# Mutating a nanobody against an Acinetobacter NIPSNAP family protein

A phenylalanine on a helix, flanked by a glycine-containing loop and a strand, marks this site on a NIPSNAP family protein from Acinetobacter. The starting nanobody met it with both CDR1 and CDR3. All structures and binding effects described here came from computation, not experiment.

Target: MIYQLRIYTLKSKEAAQTYLKIWEKHVESLSKFNIKTHAVYLDQATECQVIALVSYEDRSDPNEVTKQYMNSSEFHKDMKGFDFSNFINVEEKILIESSFKLSN

Starting nanobody: EVQLQASGGGLVQAGGSLRLSCAASRSISSFLSVGWYRQAPGKQRELVASIIGFFFTDYPDSVKGRFAISRDNAENTVYLQMNSLKPEDTAVYYCNTKDTYGNEFWGQGTQVTVSS

In silico complex, binder last:
Amino acid sequence: MIYQLRIYTLKSKEAAQTYLKIWEKHVESLSKFNIKTHAVYLDQATECQVIALVSYEDRSDPNEVTKQYMNSSEFHKDMKGFDFSNFINVEEKILIESSFKLSN
Amino acid sequence: EVQLQASGGGLVQAGGSLRLSCAASRSISSFLSVGWYRQAPGKQRELVASIIGFFFTDYPDSVKGRFAISRDNAENTVYLQMNSLKPEDTAVYYCNTKDTYGNEFWGQGTQVTVSS
């Protein structure tokens, strides 16, 4: 799998909590594009960042898959009514998985 | 509702550059997407460039690397920088915005003509 960390910075705690709730919908809608969600968090210090860990199938192009998703009716339905000026910044990091295994 | 005014079209030689502007009557920073489309005679309207949300740009392969969309939220304006223009880029260019309620708003077209 190809893993990606996504960090969304929102302008307020209220905006971040709204976007965190939208991620309940994103978990399902992303899966239709073979993007798995492993975790979604809210930053404790500010409560203004939504942080998600996702993965893509091997040999996929994450940028192209994400582009297809963001152009989809599924994404548009999830975002219905959301004020996009709430976003201050988005960070995305493609991750290399470590060679050691975590214990169960 | 939003009113969009596209400008900057004209006649240009192949290999040249042109910058289109689309002025919005109010803030577009909250909209789902802003974009540029084109329609050549006898062809369907096609996407040329879009900004989805705050951060995601989308281009078809036919213009990728030659065209760049940008926006200036303070001026409520969307730009399309077109470089390395080809005769095949000849079309009427339209700007649009989409809100998160399913409404689309379109500007009047601006003609771009690329001579060989």
């Amino acid at each position: 799998m190809i893993y990606q960390l996504r960090i969304y910075t929102l302008k307020s705690k209220e905006a971040a909590q709204t976007y965190l709730k939208i991620w309940e919908k994103h978990v399902e809608s992303l899966s239709k594009f073979n993007i798995k969600t492993h975790a979604v968090y809210l930053d404790q210090a500010t409560e203004c960042q939504v942080i998600a860990l996702v993965s893509y199938e091997d040999r996929s192009d994450p940028n192209e898959v994400t582009k297809q998703y963001m152009n989809s009716s599924e994404f548009h339905k999830d975002m219905k009514g959301f004020d996009f000026s709430n976003f201050i910044n988005v960070e995305e990091k493609i991750l290399i998985e470590s060679s050691f295994k975590l214990s169960n | 509702e939003v009113q969009l005014q596209a400008s900057g079209g004209g006649l240009v030689q192949a290999g040249g550059s042109l910058r289109l502007s689309c002025a919005a009557s109010r803030s577009i920073s909250s909209f789902l997407s802003v974009g540029w489309y084109r329609q050549a005679p006898g062809k369907q309207r096609e996407l040329v460039a879009s900004i989805i949300g705050f951060f995601f740009t989308d281009y078809p392969d036919s213009v990728k690397g030659r065209f760049a969309i940008s926006r200036d939220n303070a001026e409520n304006t969307v730009y399309l920088q077109m470089n390395s223009l080809k005769p095949e880029d000849t079309a009427v260019y339209y700007c649009n915005t989409k809100d998160t309620y399913g409404n689309e708003f379109w500007g009047q077209g601006t003609q771009v003509t690329v001579s060989s």

Numbering is sequential along each chain, not by an antibody scheme. Each round was compared with the parent sequence, the best design up to that point.

## 1. Ile52Tyr

With Ile52Tyr in CDR2, predicted affinity fell. The isoleucine had rested against target Met70, whereas the variant could not be placed reliably. A long phenolic side chain may have fitted poorly there.

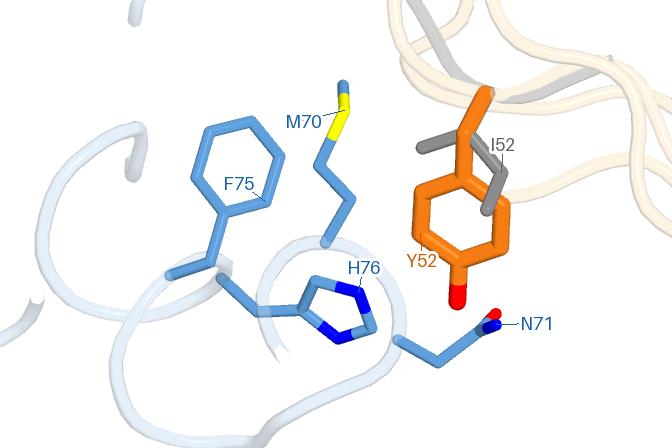
Ile52Tyr overlaid on the parent's pose near target Met70 and Phe75, with the old side chain gray, the new one orange and target residues blue. The close-ups each come from a single predicted structure, whose polar contacts are dashed; the text follows the consensus of the predictions, so the two can differ.

## 2. Ser30Phe and Phe56Ser

Together, Ser30Phe in CDR1 and Phe56Ser in CDR2 underperformed in silico. Ser30 had made a main-chain hydrogen bond with target Phe84, and Phe56 had covered target Thr66, Lys67 and Met70. The new binding mode was uncertain, and neither mutation could be singled out.

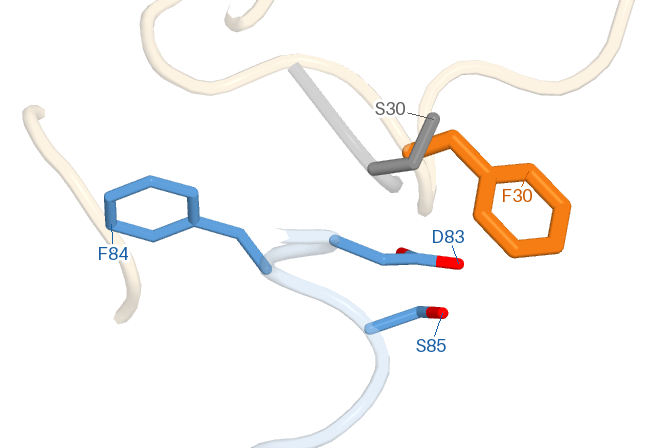
Ser30Phe overlaid on the parent's pose, with target Asp83, Phe84 and Ser85.

## 3. Phe56Asn

Predicted affinity decreased with Phe56Asn alone, and no dependable arrangement emerged. A short polar amide probably could not replace a ring lying on target Met70 and the hydrocarbon stem of Lys67.

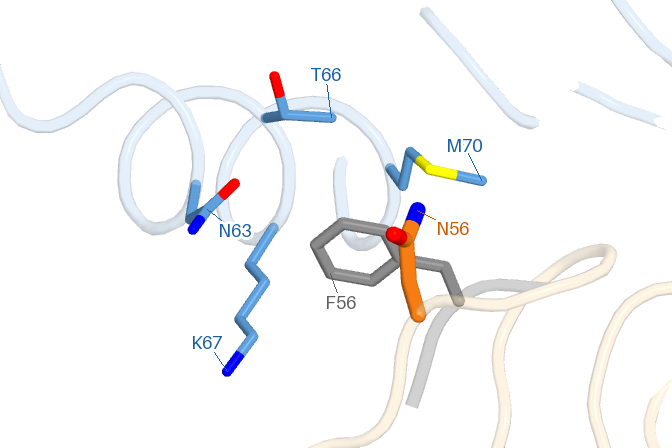
Phe56Asn beside target Thr66, Lys67 and Met70.

## 4. Phe56Pro

Phe56Pro was predicted to destabilize the complex, and the nanobody's position became doubtful. Proline lacks the reach to cover the same target helix and may also have distorted CDR2.

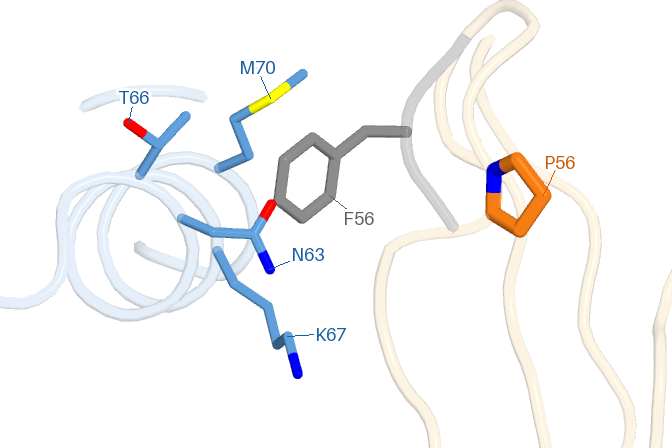
Phe56Pro overlaid on the parent's pose, with target Thr66, Lys67 and Met70.

## 5. Ser29Thr and Phe56Leu

Combining Ser29Thr in CDR1 with Phe56Leu lowered predicted affinity. Ser29 had only grazed target Phe84 and Ser85, so the lost ring seemed the likelier cause, but the mutations were not separated and the modelled complex was unreliable.

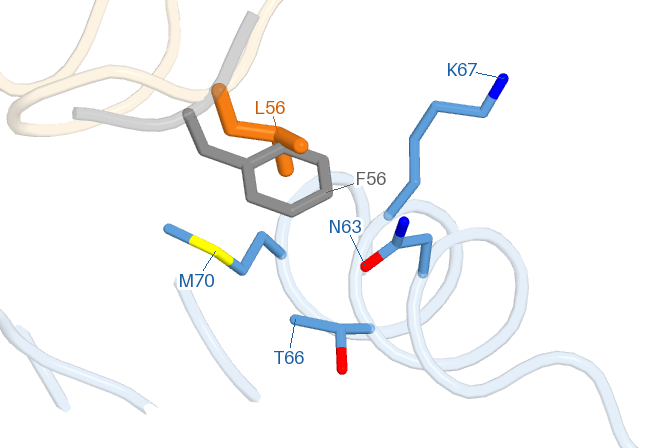
Phe56Leu beside target Thr66, Lys67 and Met70.

## 6. Phe56Gly and Thr100Val

Phe56Gly with Thr100Val in CDR3 underperformed in silico. Thr100 had touched target Lys80 and Phe84 and hydrogen-bonded to the Gly81 backbone. The pair removed a ring and a hydroxyl, and with no trustworthy structure, either loss could have mattered.

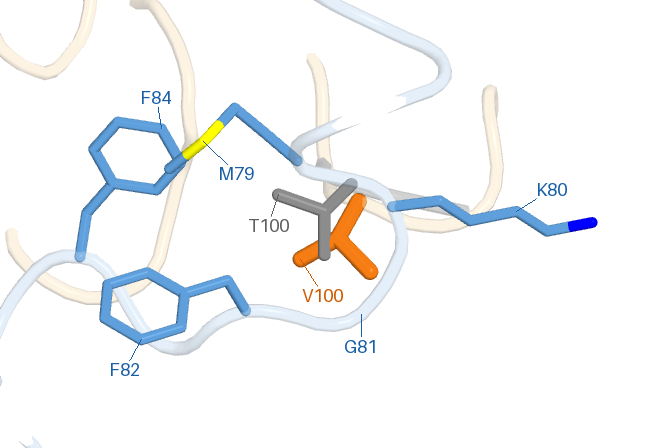
Thr100Val overlaid on the parent's pose, with target Lys80, Gly81 and Phe84.

## 7. Gly53Gln

Gly53Gln in CDR2 decreased predicted affinity. The glycine had just brushed target Phe84, and the variant found no convincing placement. A long polar side chain was probably hard to accommodate among the target's aromatic rings.

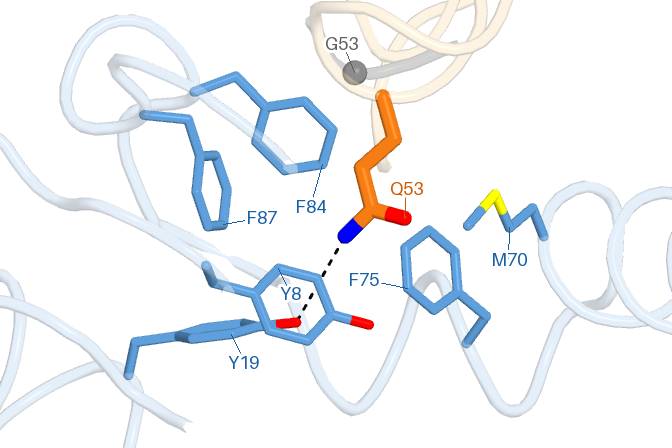
Gly53Gln among target Phe75, Phe84 and Phe87.

## 8. Leu32Gln

On introducing Leu32Gln in CDR1, predicted affinity fell. Leucine had nestled against target His76 and Phe84, where an amide would likely shed water for little return. The variant's own contacts remained uncertain.

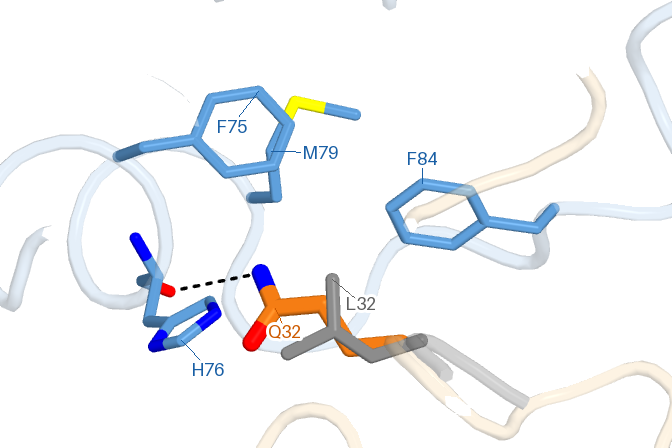
Leu32Gln beside target His76 and Phe84.

## 9. Thr100Ser

Thr100Ser in CDR3 raised predicted affinity. Serine gave up the contact with target Lys80 but kept Phe84 and the hydrogen bond to the Gly81 backbone. It added a main-chain bond with Gly81 and a bond to the Phe82 backbone. Removing the methyl group may have let CDR3 settle closer to this loop, whose exposed backbone suits a small polar partner. The variant became the parent sequence.

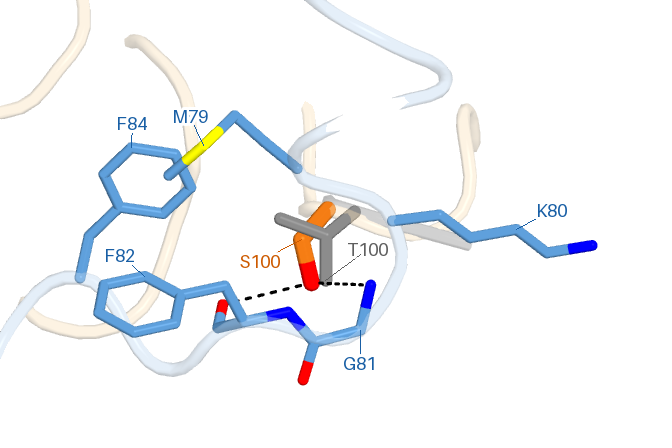
Thr100Ser beside target Gly81, Phe82 and Phe84.

## 10. Phe56Leu

Tested alone on the new parent, Phe56Leu made predicted affinity fall sharply. The ring had lain on target Lys67 and Met70, and without it the pose was unresolved. Hydrophobicity alone was apparently insufficient, suggesting that a broad, flat side chain mattered.

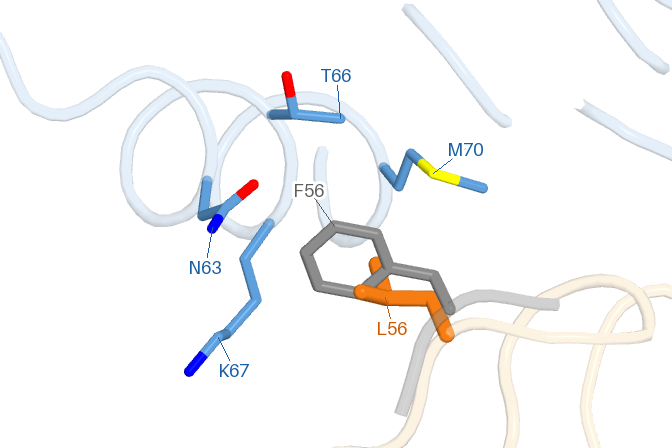
Phe56Leu with target Lys67 and Met70.

## 11. Ser30Arg

Ser30Arg in CDR1 left predicted affinity essentially unchanged and was not kept. Like serine, arginine touched target Asp83 and made the main-chain bond with Phe84, but no salt bridge formed. Binder Phe55 gained a contact with target Tyr8, without evident benefit.

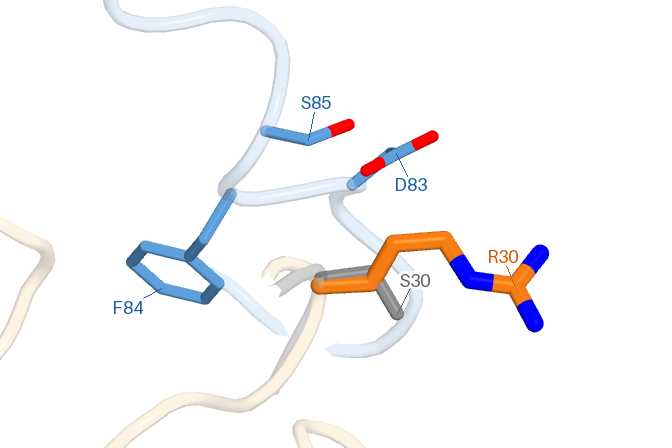
Ser30Arg beside target Asp83 and Phe84.

## 12. Gly53Ser

Gly53Ser was predicted to destabilize the complex severely. The slight contact of glycine with target Phe84 gave way to an uncertain binding mode. Even a small hydroxyl may have been costly in these nonpolar surroundings.

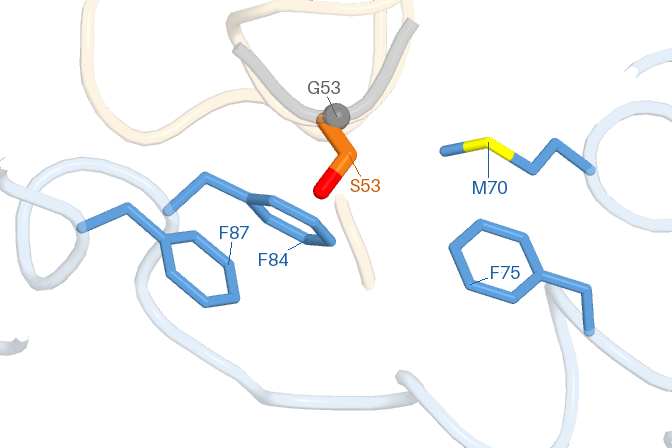
Gly53Ser among target Met70, Phe75 and Phe84.

## 13. Leu32Phe

Predicted affinity decreased steeply with Leu32Phe. The ring retained target His76 and Phe84 and reached Phe75. However, binder Ser30 lost its Asp83 contact and its hydrogen bond with Phe84, and binder Ser100 also left Phe84. The extra bulk probably pushed neighboring residues off the target.

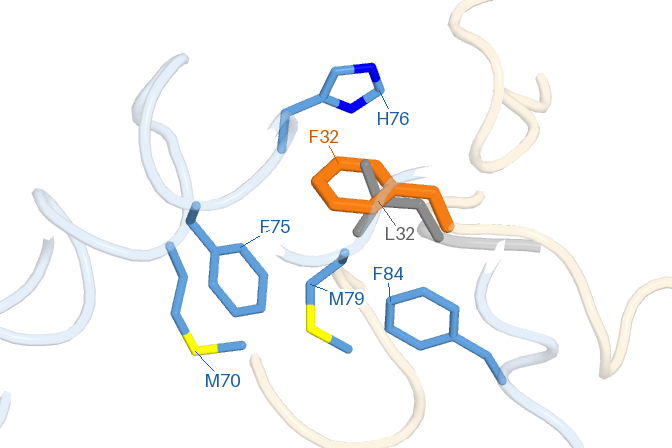
Leu32Phe with target Phe75, His76 and Phe84.

## 14. Ser29Ala and Phe55Tyr

Ser29Ala in CDR1 and Phe55Tyr in CDR2 together outperformed the parent in silico. Alanine preserved serine's main-chain bond with target Ser85. Tyrosine stayed on target Val90, left Met70, and reached Glu92 with a hydrogen bond, while binder Asp58 regained an earlier bond to target Asn71. A phenolic hydroxyl suits a carboxylate, but neither mutation was tested alone. Both were carried forward.

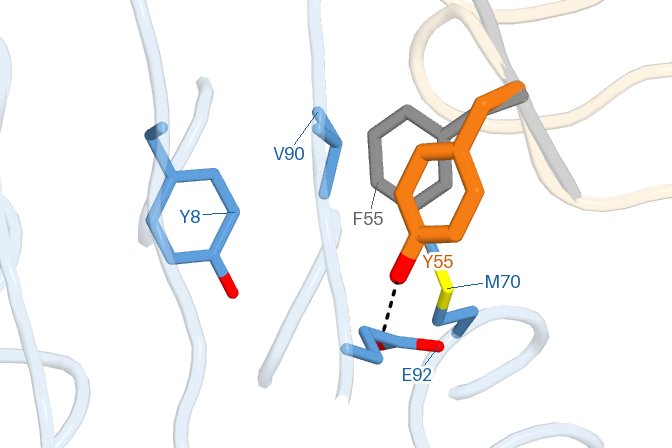
Phe55Tyr with target Met70, Val90 and Glu92.

## 15. Ile52Leu

Ile52Leu lowered predicted affinity. Leucine still touched target Met70, but the hydrogen bond from binder Asp58 to target Asn71 disappeared. As tyrosine had also fared worse, isoleucine's particular shape may have helped position CDR2.

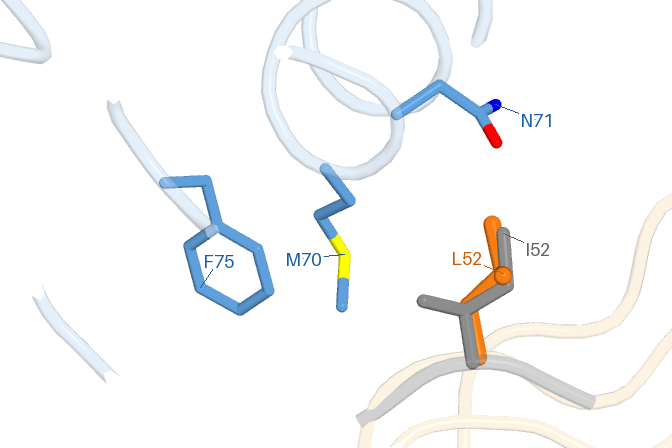
Ile52Leu beside target Met70 and Asn71.

## 16. Ser30Thr

Ser30Thr underperformed in silico by a wide margin. Threonine retained the contact with target Asp83 and the bond with Phe84, and binder Leu32 even gained target Phe75, so the contacts did not explain the result. Since arginine was tolerated, branching next to the backbone may have been the difficulty.

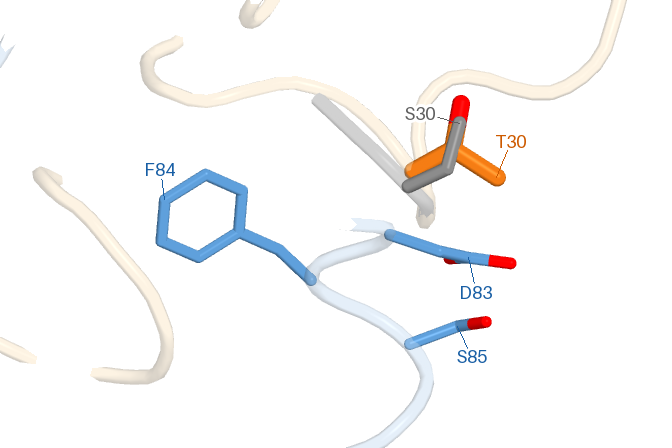
Ser30Thr beside target Asp83 and Phe84.

## 17. Gly53Ala

Predicted affinity rose with Gly53Ala. Where glycine had only skimmed target Met70 and Phe84, the methyl group sat against Phe75 and Phe84, and binder Tyr55 picked up Met70. Given the results with glutamine and serine, this looked like a small hydrophobic gap that disfavored polar groups. The mutation joined the parent sequence.

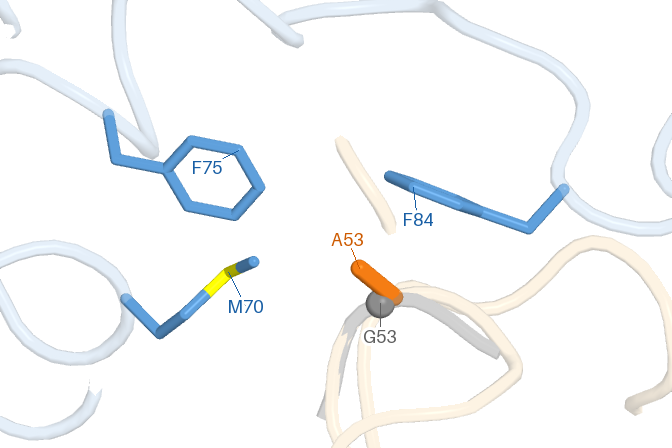
Gly53Ala among target Met70, Phe75 and Phe84.

## 18. Phe56Arg

Phe56Arg was predicted to destabilize the complex. Arginine kept the contacts with target Thr66, Lys67 and Met70, adding a hydrogen bond to Asn63 and a salt bridge with Glu92, while binder Ala53 lost target Phe75. The new polar interactions apparently did not compensate for the aromatic face.

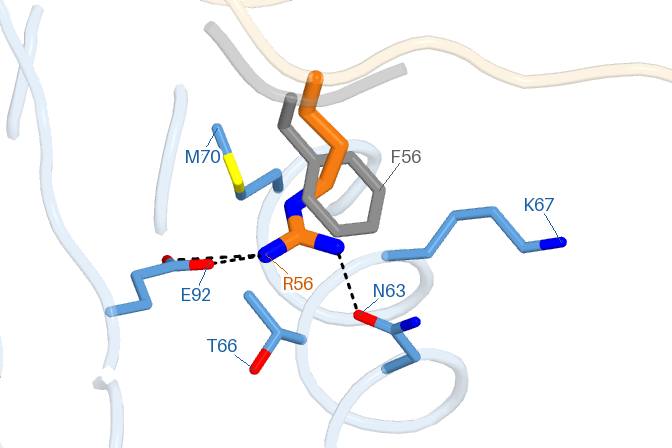
Phe56Arg with target Asn63, Lys67, Met70 and Glu92.

## 19. Ala29Leu and Phe31Ile

With Ala29Leu and Phe31Ile, both in CDR1, predicted affinity fell steeply. Leu29 kept the main-chain bond with target Ser85 and also leaned on that residue, while position 31 still hardly met Phe84. Binder Ser30, between them, lost its Asp83 contact and its bond with Phe84. Either mutation could have shifted the loop.

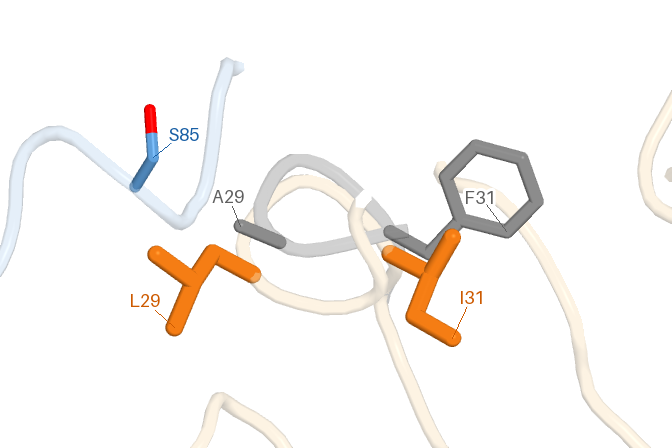
Ala29Leu and Phe31Ile, with target Ser85.

## What the predictions favor

The best design came from round 17 and carried Ser29Ala, Gly53Ala, Phe55Tyr and Thr100Ser. Its predicted affinity was far above that of the starting nanobody, and its interface was modelled with confidence.

Final nanobody: EVQLQASGGGLVQAGGSLRLSCAASRSIASFLSVGWYRQAPGKQRELVASIIAFYFTDYPDSVKGRFAISRDNAENTVYLQMNSLKPEDTAVYYCNTKDSYGNEFWGQGTQVTVSS

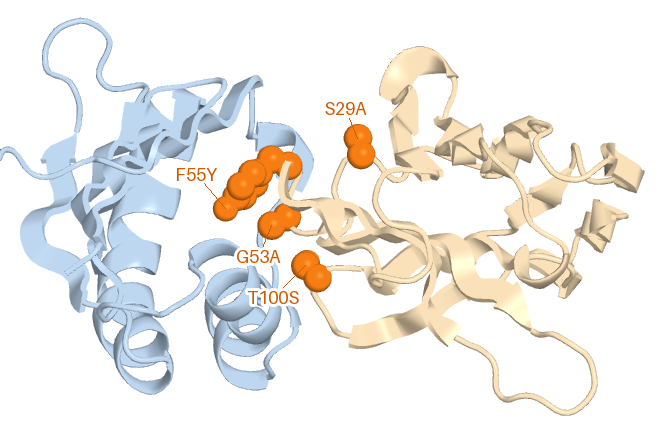
The final complex, with the target pale blue, the nanobody pale orange and side chains that differ from the start as orange spheres.

The predictions favored closely fitted nonpolar side chains against the target's helices: binder Leu32 on His76 and Phe84, Ala53 on Phe75 and Phe84, Ile52 on Met70, and Phe56 across Thr66, Lys67 and Met70. Binder Phe54, never varied, covered target Phe87 through Val90, and Tyr55 offered a ring to Val90 and a hydrogen bond to Glu92.

Polar contacts completed the modelled interface. Binder Ala29 and Ser30 paired through their backbones with target Ser85 and Phe84, the small Ser100 bonded to the backbone of target Gly81 and Phe82, and binder Asp58 engaged target Lys67 and Asn71.

The predictions argued against losing the ring at binder position 56, placing polar groups at 32 or 53, enlarging Leu32, reshaping Ile52 or putting threonine at 30. Added contacts were a poor guide when existing ones were lost, particularly the backbone bond from binder Ser30 to target Phe84.